The binder covers a surface of helices and loops on a glutaredoxin domain-containing protein from Caenorhabditis elegans, where aliphatic and aromatic side chains lie among polar groups and basic residues. All structures and binding changes described here come from computational modelling of the interface, and none is measured.

Target sequence: MGGVTSKVNVDVVQEQVKKDPVVMYTKTSCTFCNRAKDLFSDVRVAYKEVNLDTLKASQPDDYLGIVNGLVYTTRQTSVPQIFVCGRFIGGYTELDALRNSGHLFEAIAQCTGENSPKE

Starting binder sequence: PDDDEELQQEFEMDDEDMDEEIQQEIQQQQQQGNNNKRPSRRLRRLLKKKKKRLRLKQRYIRKLERLQQRQKL

Backbone model:
């Protein structure tokens, strides 16, 4: 007889993705995660990495609810999952498109240039 | 019907490269043999793997929706 607990922790995900202008969820041994990291390095953008394998090891009681909350929020089951100013933009393909269109820094500025007086 | 009990404790997140492989293989097969309508063994394997992943993803998301609905109440 299994009880239902907070198995879909949407609030934890929402709080996490708002703490930094850029938040990226990853796994170890993930090719497109490494390409996203290379992209951020090339354009000199800082990001907060949330490695799901590390999270599983360090917070095993919270891990499943967080992963479920992430997938519920984004409707995607692959990594990387990238948030800019709390908004899900997609994975590497979408990040690369955003960089190539010239809109990546504009997206980041939404929360680094405008949010201080209202928060 | 019993998917609620079969949702494993974690869904394995995967790398986002499968659709690119499939598109490249489709383009190669169309260039090499449009008069040969059968997909290659590699393309068939990729499509079967994608179909299985899509079915699992849809089942997983339906479970999350039911769980979240209960948590909101």
């Amino acid at each position: 007889m299994g009880g239902v607990t907070s198995k879909v922790n949407v609030d934890v995900v929402q709080e996490q993705v708002k703490k930094d202008p850029v938040v990226m969820y990853t796994k170890t041994s993930c090719t497109f995660c490494n390409r996203a990291k290379d992209l951020f390095s090339d354009v000199r953008v800082a990001y907060k990495e949330v490695n799901l394998d590390t999270l599983k090891a360090s917070q095993p009681d919270d891990y499943l609810g967080i992963v479920n909350g992430l997938v519920y929020t984004t409707r995607q089951t692959s990594v990387p999952q990238i948030f800019v100013c709390g908004r899900f933009i997609g994975g590497y393909t979408e990040l690369d498109a955003l960089r190539n269109s010239g809109h990546l820094f504009e997206a980041i500025a939404q929360c680094t240039g405008e949010n201080s007086p209202k928060e | 019907p019993d998917d609620d009990e079969e949702l494993q404790q974690e869904f394995e997140m995967d790398d986002e490269d499968m659709d690119e492989e499939i598109q490249q293989e489709i383009q190669q097969q169309q260039q090499q043999g449009n008069n040969n309508k059968r997909p290659s063994r590699r393309l068939r394997r990729l499509l079967k793997k994608k179909k299985k992943r899509l079915r699992l993803k849809q089942r997983y998301i339906r479970k999350l929706e039911r769980l979240q609905q209960r948590q909101k109440l």

The starting binder meets the target through three helices and the loop joining the first two. Each mutant is compared with the working design, the best binder up to that point. Replacements are always in the binder.

Met13Ile with Glu16Phe is annotated as affinity-neutral in the prediction. Loop residue Met13 touches the target's Lys27, Leu52, Val71, Thr77 and Val79, whereas the shorter Ile reaches only Lys27. In helix 2, Phe16 stays against target Phe32 but lacks the glutamate's hydrogen bonds to the backbone of Tyr92 and Thr93. Removing an acid from beside target Glu94 may offer some compensation, but the contacts do not readily explain the tie. Neither replacement is kept.

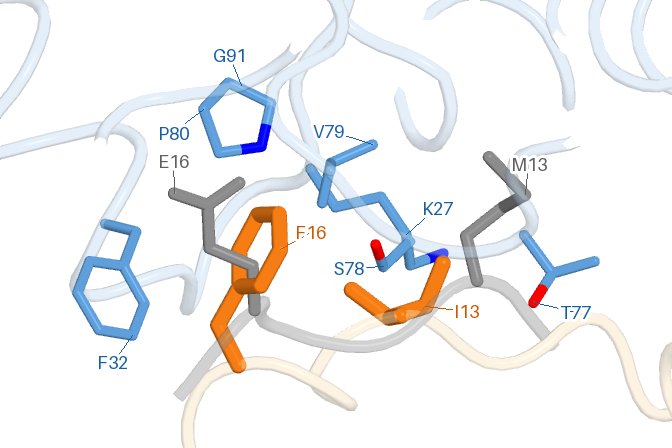
Met13Ile and Glu16Phe near target Lys27, Phe32, Thr77 and Val79, with old side chains in gray, new ones in orange and target residues in blue. Here and below, any dashes link polar atoms that lie close in one sampled model; only those that persist from model to model count as bonds in the text.

It seems from the model that the Glu10Leu mutant binds more strongly than the working design. In helix 1, Glu10 forms a salt bridge with target Lys56 and touches Tyr63. With leucine the binder shifts, and position 10 rests against target Thr77. Binder Asp4 takes over the bridge to Lys56, Leu7 meets Val67 and Phe11 meets Lys27, while Met13 loses several partners. The gain probably reflects this reseating, which adds nonpolar contact while leaving the lysine paired. Glu10Leu is carried forward.

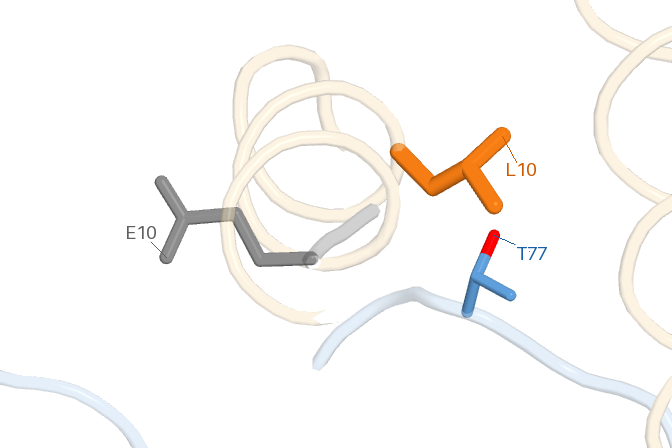
Glu10Leu beside target Thr77, with the old binder laid onto the new pose.

Under Glu20Tyr with Gln68Met, the interface is predicted to become neither stronger nor weaker. Glu20 in helix 2 lies against target Phe32 and pairs with Arg35, while the tyrosine finds no stable partner. In helix 3, Met68 retains the glutamine's contact with target Tyr72 and adds Val8 and Val10. A loss and a gain may cancel, or both may be minor. The pair is set aside.

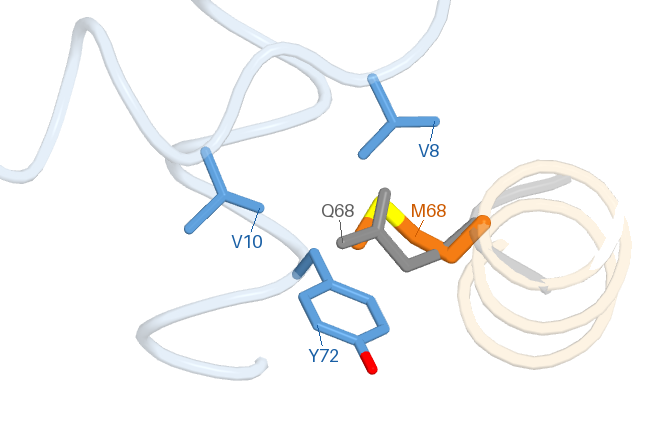
Gln68Met with target Val8, Val10 and Tyr72.

The expected effect of Glu65Met on affinity is detrimental. Glu65 in helix 3 both touches target Tyr72 and forms a salt bridge with Arg75. Methionine preserves the first contact but cannot supply the charge for the second, and the distant bridge from binder Asp4 to target Lys56 also disappears. The lost charge pairing is the likely cost, and Glu65 stays.

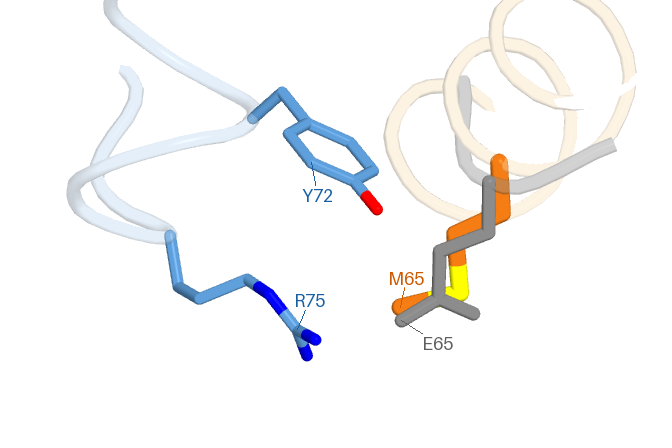
Glu65Met with target Tyr72 and Arg75.

Leu7Ile is annotated as having no predicted effect on affinity. Leu7 in helix 1 sits against target Val67, whereas isoleucine only grazes Leu64, Val67, Val71 and Thr77 of the target. This hydrophobic patch apparently accepts either isomer, and the working design keeps leucine.

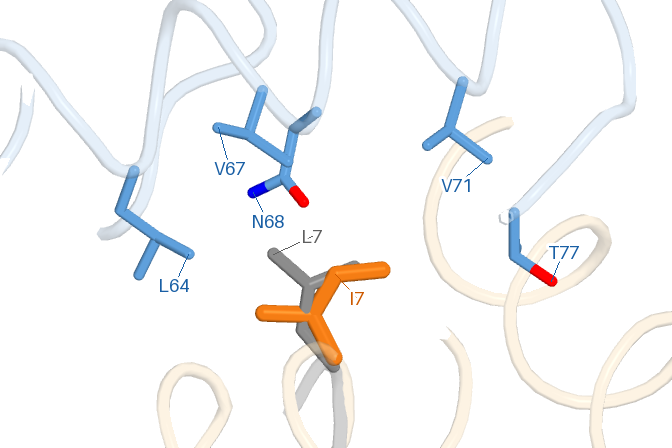
Leu7Ile among target Leu64, Val67, Val71 and Thr77.

The Ile61Phe mutant appears in the model to bind less strongly than the working design. Ile61 in helix 3 lies against target Arg75, and the larger ring extends this contact to Val71 and Thr77. In helix 2, however, binder Glu16 loses its hydrogen bonds to the backbone of target Tyr92 and Thr93. Extra bulk may therefore improve the local fit at the expense of another part of the interface. Ile61 is retained.

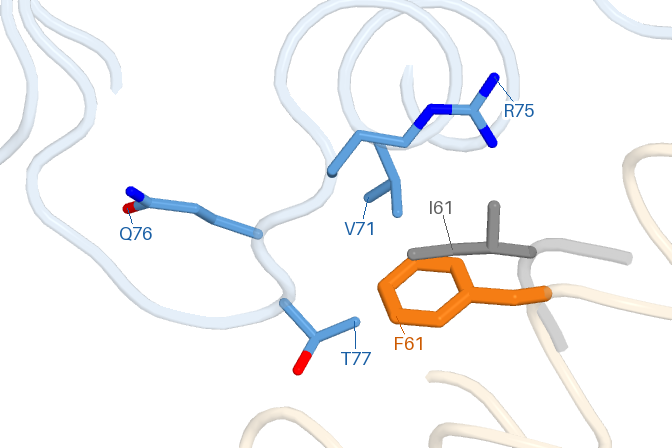
Ile61Phe with target Val71, Arg75 and Thr77.

Under Leu7Ile with Leu64Ile, the modelled interface becomes weaker. Ile7 touches the target's Leu64 and Val67. In helix 3, the binder's own Leu64 contacts target Val8, Asn68, Val71 and Tyr72, and isoleucine keeps all but Val8. Since Leu7Ile alone makes little difference, position 64 is the more likely cause, perhaps because a side chain that branches close to the backbone fits this site less well. Both leucines remain.

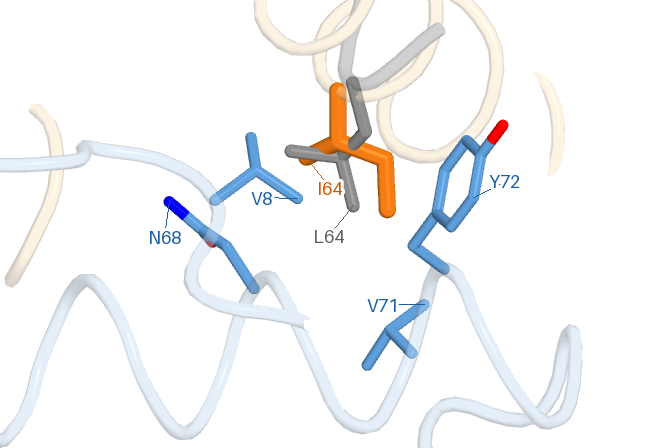
Leu64Ile with target Val8, Asn68, Val71 and Tyr72.

No effect on affinity is expected from Asp14Lys. In the binder's loop, Asp14 only brushes target Ser78 and Val79, and lysine makes similarly faint contact with Ser29. Neighbouring Asp15 gains a hydrogen bond to target Ser78. Neither side chain at position 14 engages firmly, which may be why reversing the charge matters so little. The replacement is not adopted.

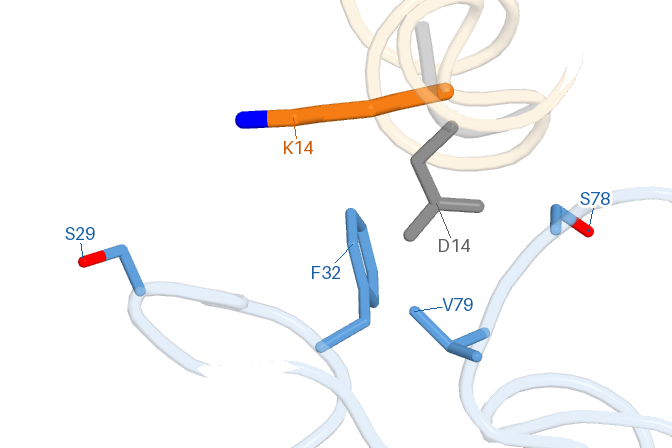
Asp14Lys near target Ser29, Ser78 and Val79.

Gln8Asp with Asp14Gln is annotated as affinity-enhancing in the prediction. Gln8 in helix 1 has no lasting partner, but aspartate forms a salt bridge with target Lys56. Gln14 turns a marginal contact into packing against target Ser78 and a hydrogen bond to the backbone of Val79. Binder Asp15 also gains hydrogen bonds to Ser78, and Asp3 meets target Leu64. Both replacements add plausible polar interactions, so their shares cannot be separated. Both enter the working design.

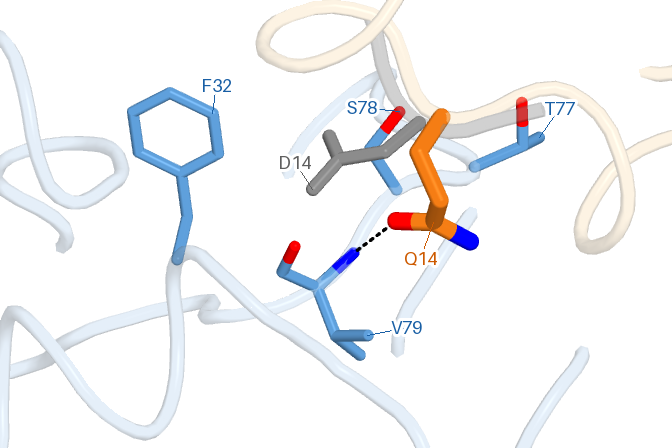
Asp14Gln with target Thr77, Ser78 and Val79.

It seems that the mutant carrying Tyr60Thr and Leu64His binds far less strongly in the model. In the working design, Tyr60 lies against target Asn68 and hydrogen-bonds to it, while binder Leu64, one turn along helix 3, contacts Asn68, Val71 and Tyr72. The mutant has no reliably placed complex, so its contacts cannot be described. Shortening one side chain and making the other polar may undermine the seating of this helix, though either could dominate. The pair is discarded.

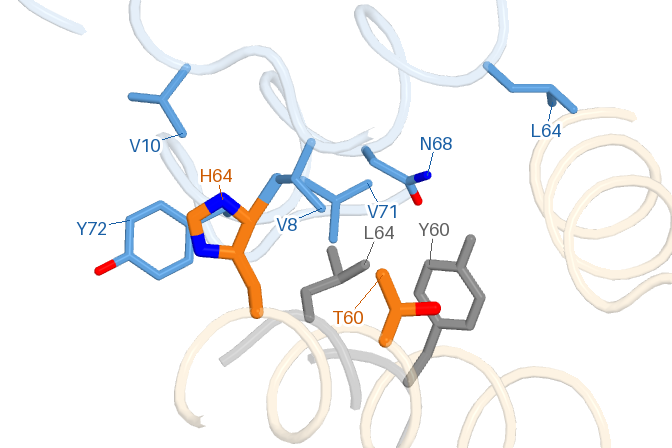
Tyr60Thr and Leu64His near target Asn68, Val71 and Tyr72.

Under Leu10Thr with Tyr60His, the interface is predicted to become much weaker. Thr10 loses the leucine's contact with target Thr77, and His60 keeps the hydrogen bond to target Asn68 without the tyrosine's packing. The binder shifts: Gln14 gains backbone hydrogen bonds to target Thr77 and Val79, but Asp3, Leu7 and Phe11 in helix 1 each lose a partner. The polar gains apparently cannot make up for the lost packing, although neither replacement can be singled out. Neither is carried forward.

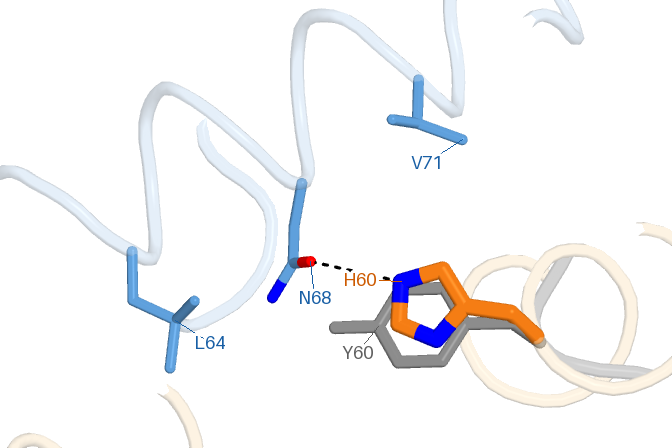
Tyr60His with target Leu64, Asn68 and Val71.

The expected effect of Leu64Lys on affinity is strongly detrimental. The leucine rests on target Asn68, Val71 and Tyr72, and with lysine the model cannot place the binder with confidence. A charged amine is presumably a poor match for this largely nonpolar site. As the only replacement in this mutant, it shows directly how sensitive position 64 is, and leucine is kept.

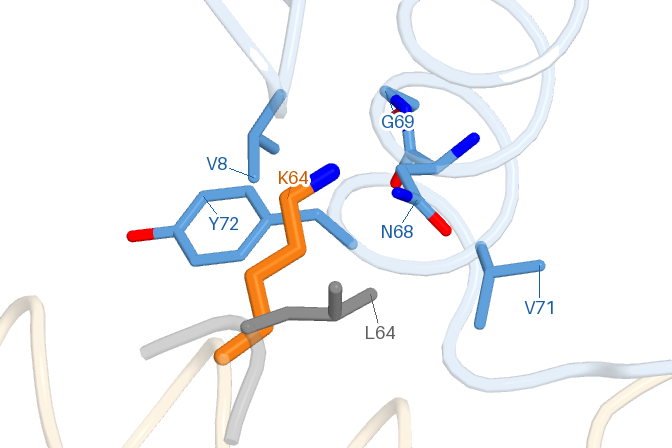
Leu64Lys near target Val8, Asn68, Val71 and Tyr72, with the mutant laid onto the earlier design's pose.

Leu7Lys with Leu64Ala is annotated as sharply reducing predicted affinity. Lys7 leaves target Val67 for Asn68, and Ala64 only skims the residues that leucine covers. Binder Gln14 and Asp15 also lose hydrogen bonds to target Val79 and Ser78. The result fits a need for a full-sized hydrophobic side chain at position 64, but the new charge at position 7 may contribute as well. The working design is unchanged.

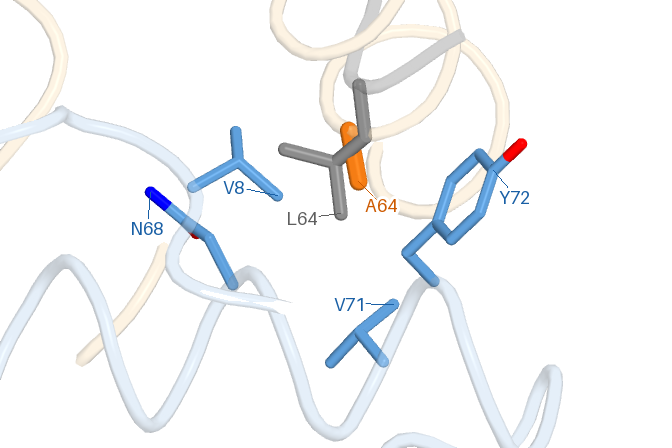
Leu64Ala with target Val8, Asn68, Val71 and Tyr72.

The Gln68Met mutant seems, by computation, to bind about as strongly as the working design. Methionine again adds target Val8 and Val10 to the contact with Tyr72, while binder Gln71 loses a hydrogen bond to target Ser6. Extra nonpolar contact near the end of helix 3 thus brings no net benefit, which suggests that the accompanying Glu20Tyr also cost little in the earlier pair. Gln68 stays.

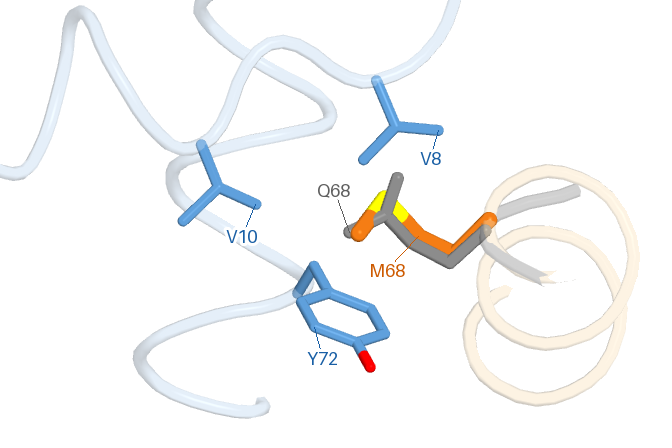
Gln68Met beside target Val8, Val10 and Tyr72.

Under Glu16His, the computed interface becomes weaker. Glu16 touches target Phe32 and Tyr92 and hydrogen-bonds to the backbone of Tyr92 and Thr93 and to the Thr93 side chain. Histidine keeps only Phe32, and binder Asp15, Asp17 and Arg53 lose contacts too. The carboxylate's hydrogen bonds probably outweigh its closeness to target Glu94 here. That reading may depend on context, since Glu16Phe lost similar bonds without net cost alongside Met13Ile in the starting pose. Glu16 is retained.

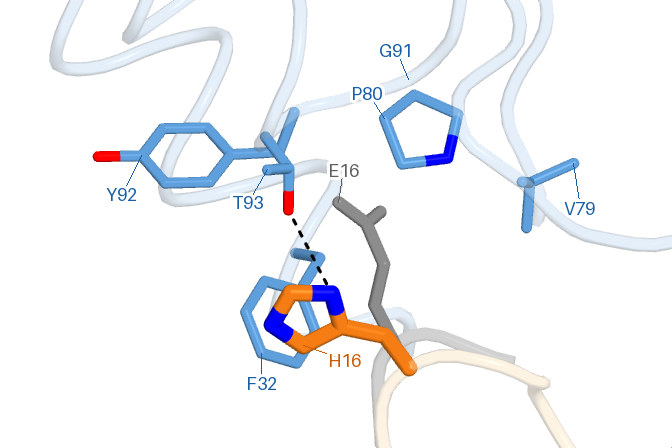
Glu16His with target Phe32, Gly91, Tyr92 and Thr93.

The expected effect of Asp4Glu on affinity is beneficial. In the current working design, Asp4 of helix 1 scarcely reaches target Lys56. Glutamate forms a salt bridge with it and lies against the target's Tyr63 and Leu64, while binder Asp8 gains a hydrogen bond to Tyr63. Because the charge is unchanged, the reach and surface of the added methylene are the likely explanation. Asp4Glu joins the working design.

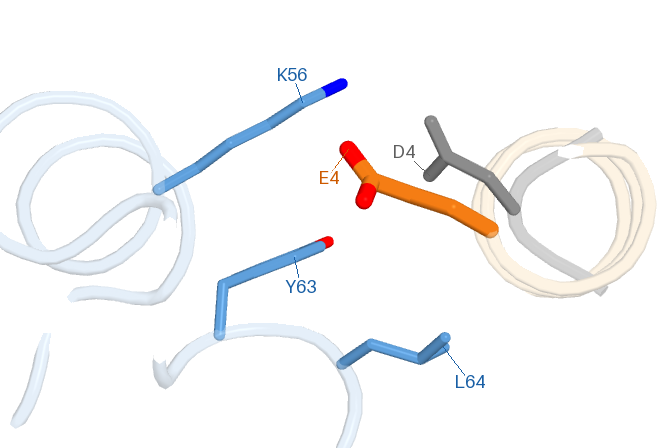
Asp4Glu with target Lys56, Tyr63 and Leu64.

Arg53Tyr is annotated as affinity-neutral in the prediction. Arg53 in helix 3 hydrogen-bonds to target Thr77 and Ser78, and tyrosine keeps only the bonds to Thr77. Binder Glu12 gains a salt bridge with target Lys27 and Lys57 a hydrogen bond to Gln76, while Gln14 and Asp15 lose their bonds to Val79 and Ser78. One polar network seems to be exchanged for another of similar value, and Arg53 remains.

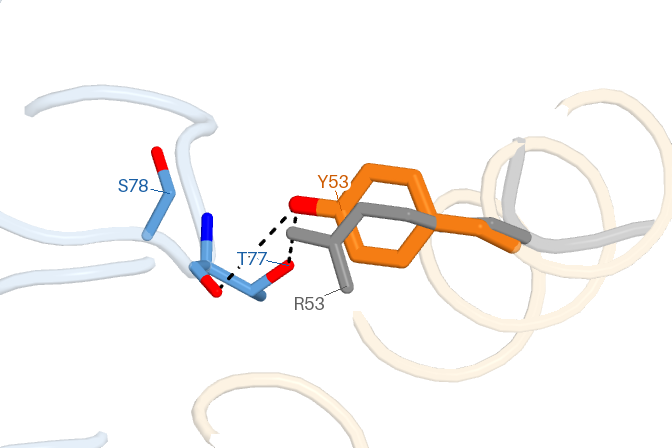
Arg53Tyr with target Thr77 and Ser78.

The best design overall carries Asp4Glu, Gln8Asp, Glu10Leu and Asp14Gln. Its interface is modelled with confidence, and it is predicted to bind far better than the starting binder.

Final binder sequence: PDDEEELDQLFEMQDEDMDEEIQQEIQQQQQQGNNNKRPSRRLRRLLKKKKKRLRLKQRYIRKLERLQQRQKL

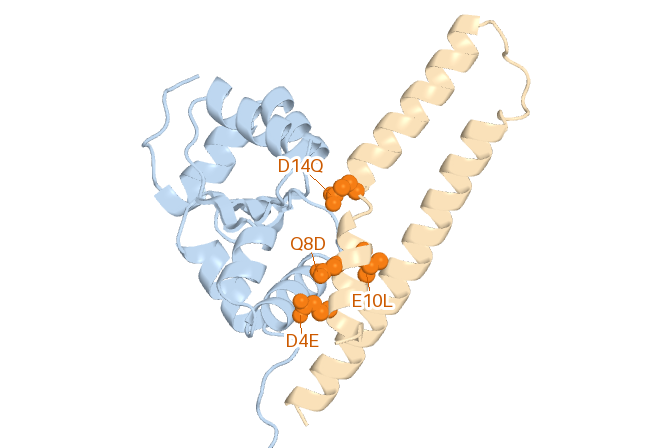
The whole final complex, with the target in pale blue, the binder in pale orange and side chains that differ from the start as orange spheres.

For this target, the predictions favor a hydrophobic centre bordered by polar partners of suitable reach. Helix 3 does best with leucine at position 64, against target Asn68, Val71 and Tyr72, supported by Tyr60 at Asn68 and by Ile61 and the acidic Glu65 at Arg75. Helix 1 is best served by leucine at position 10 against target Thr77 and by leucine or isoleucine at position 7 near Val67. Its Phe11, never varied, spans a broad patch that includes target Leu52, Val71 and Val79. Around these, the favored arrangement pairs Glu4 and Asp8 with target Lys56, and directs hydrogen bonds from Gln14 to the Val79 backbone and from Glu16 to Tyr92 and Thr93.

The predictions argue against charge at position 64 and, less directly, against smaller, polar or β-branched side chains there. They also disfavor phenylalanine at 61, methionine at 65, histidine at 16, and smaller polar residues placed together at 10 and 60. Positions 20, 53 and 68 appear more tolerant, and touching more of the target does not by itself improve predicted binding.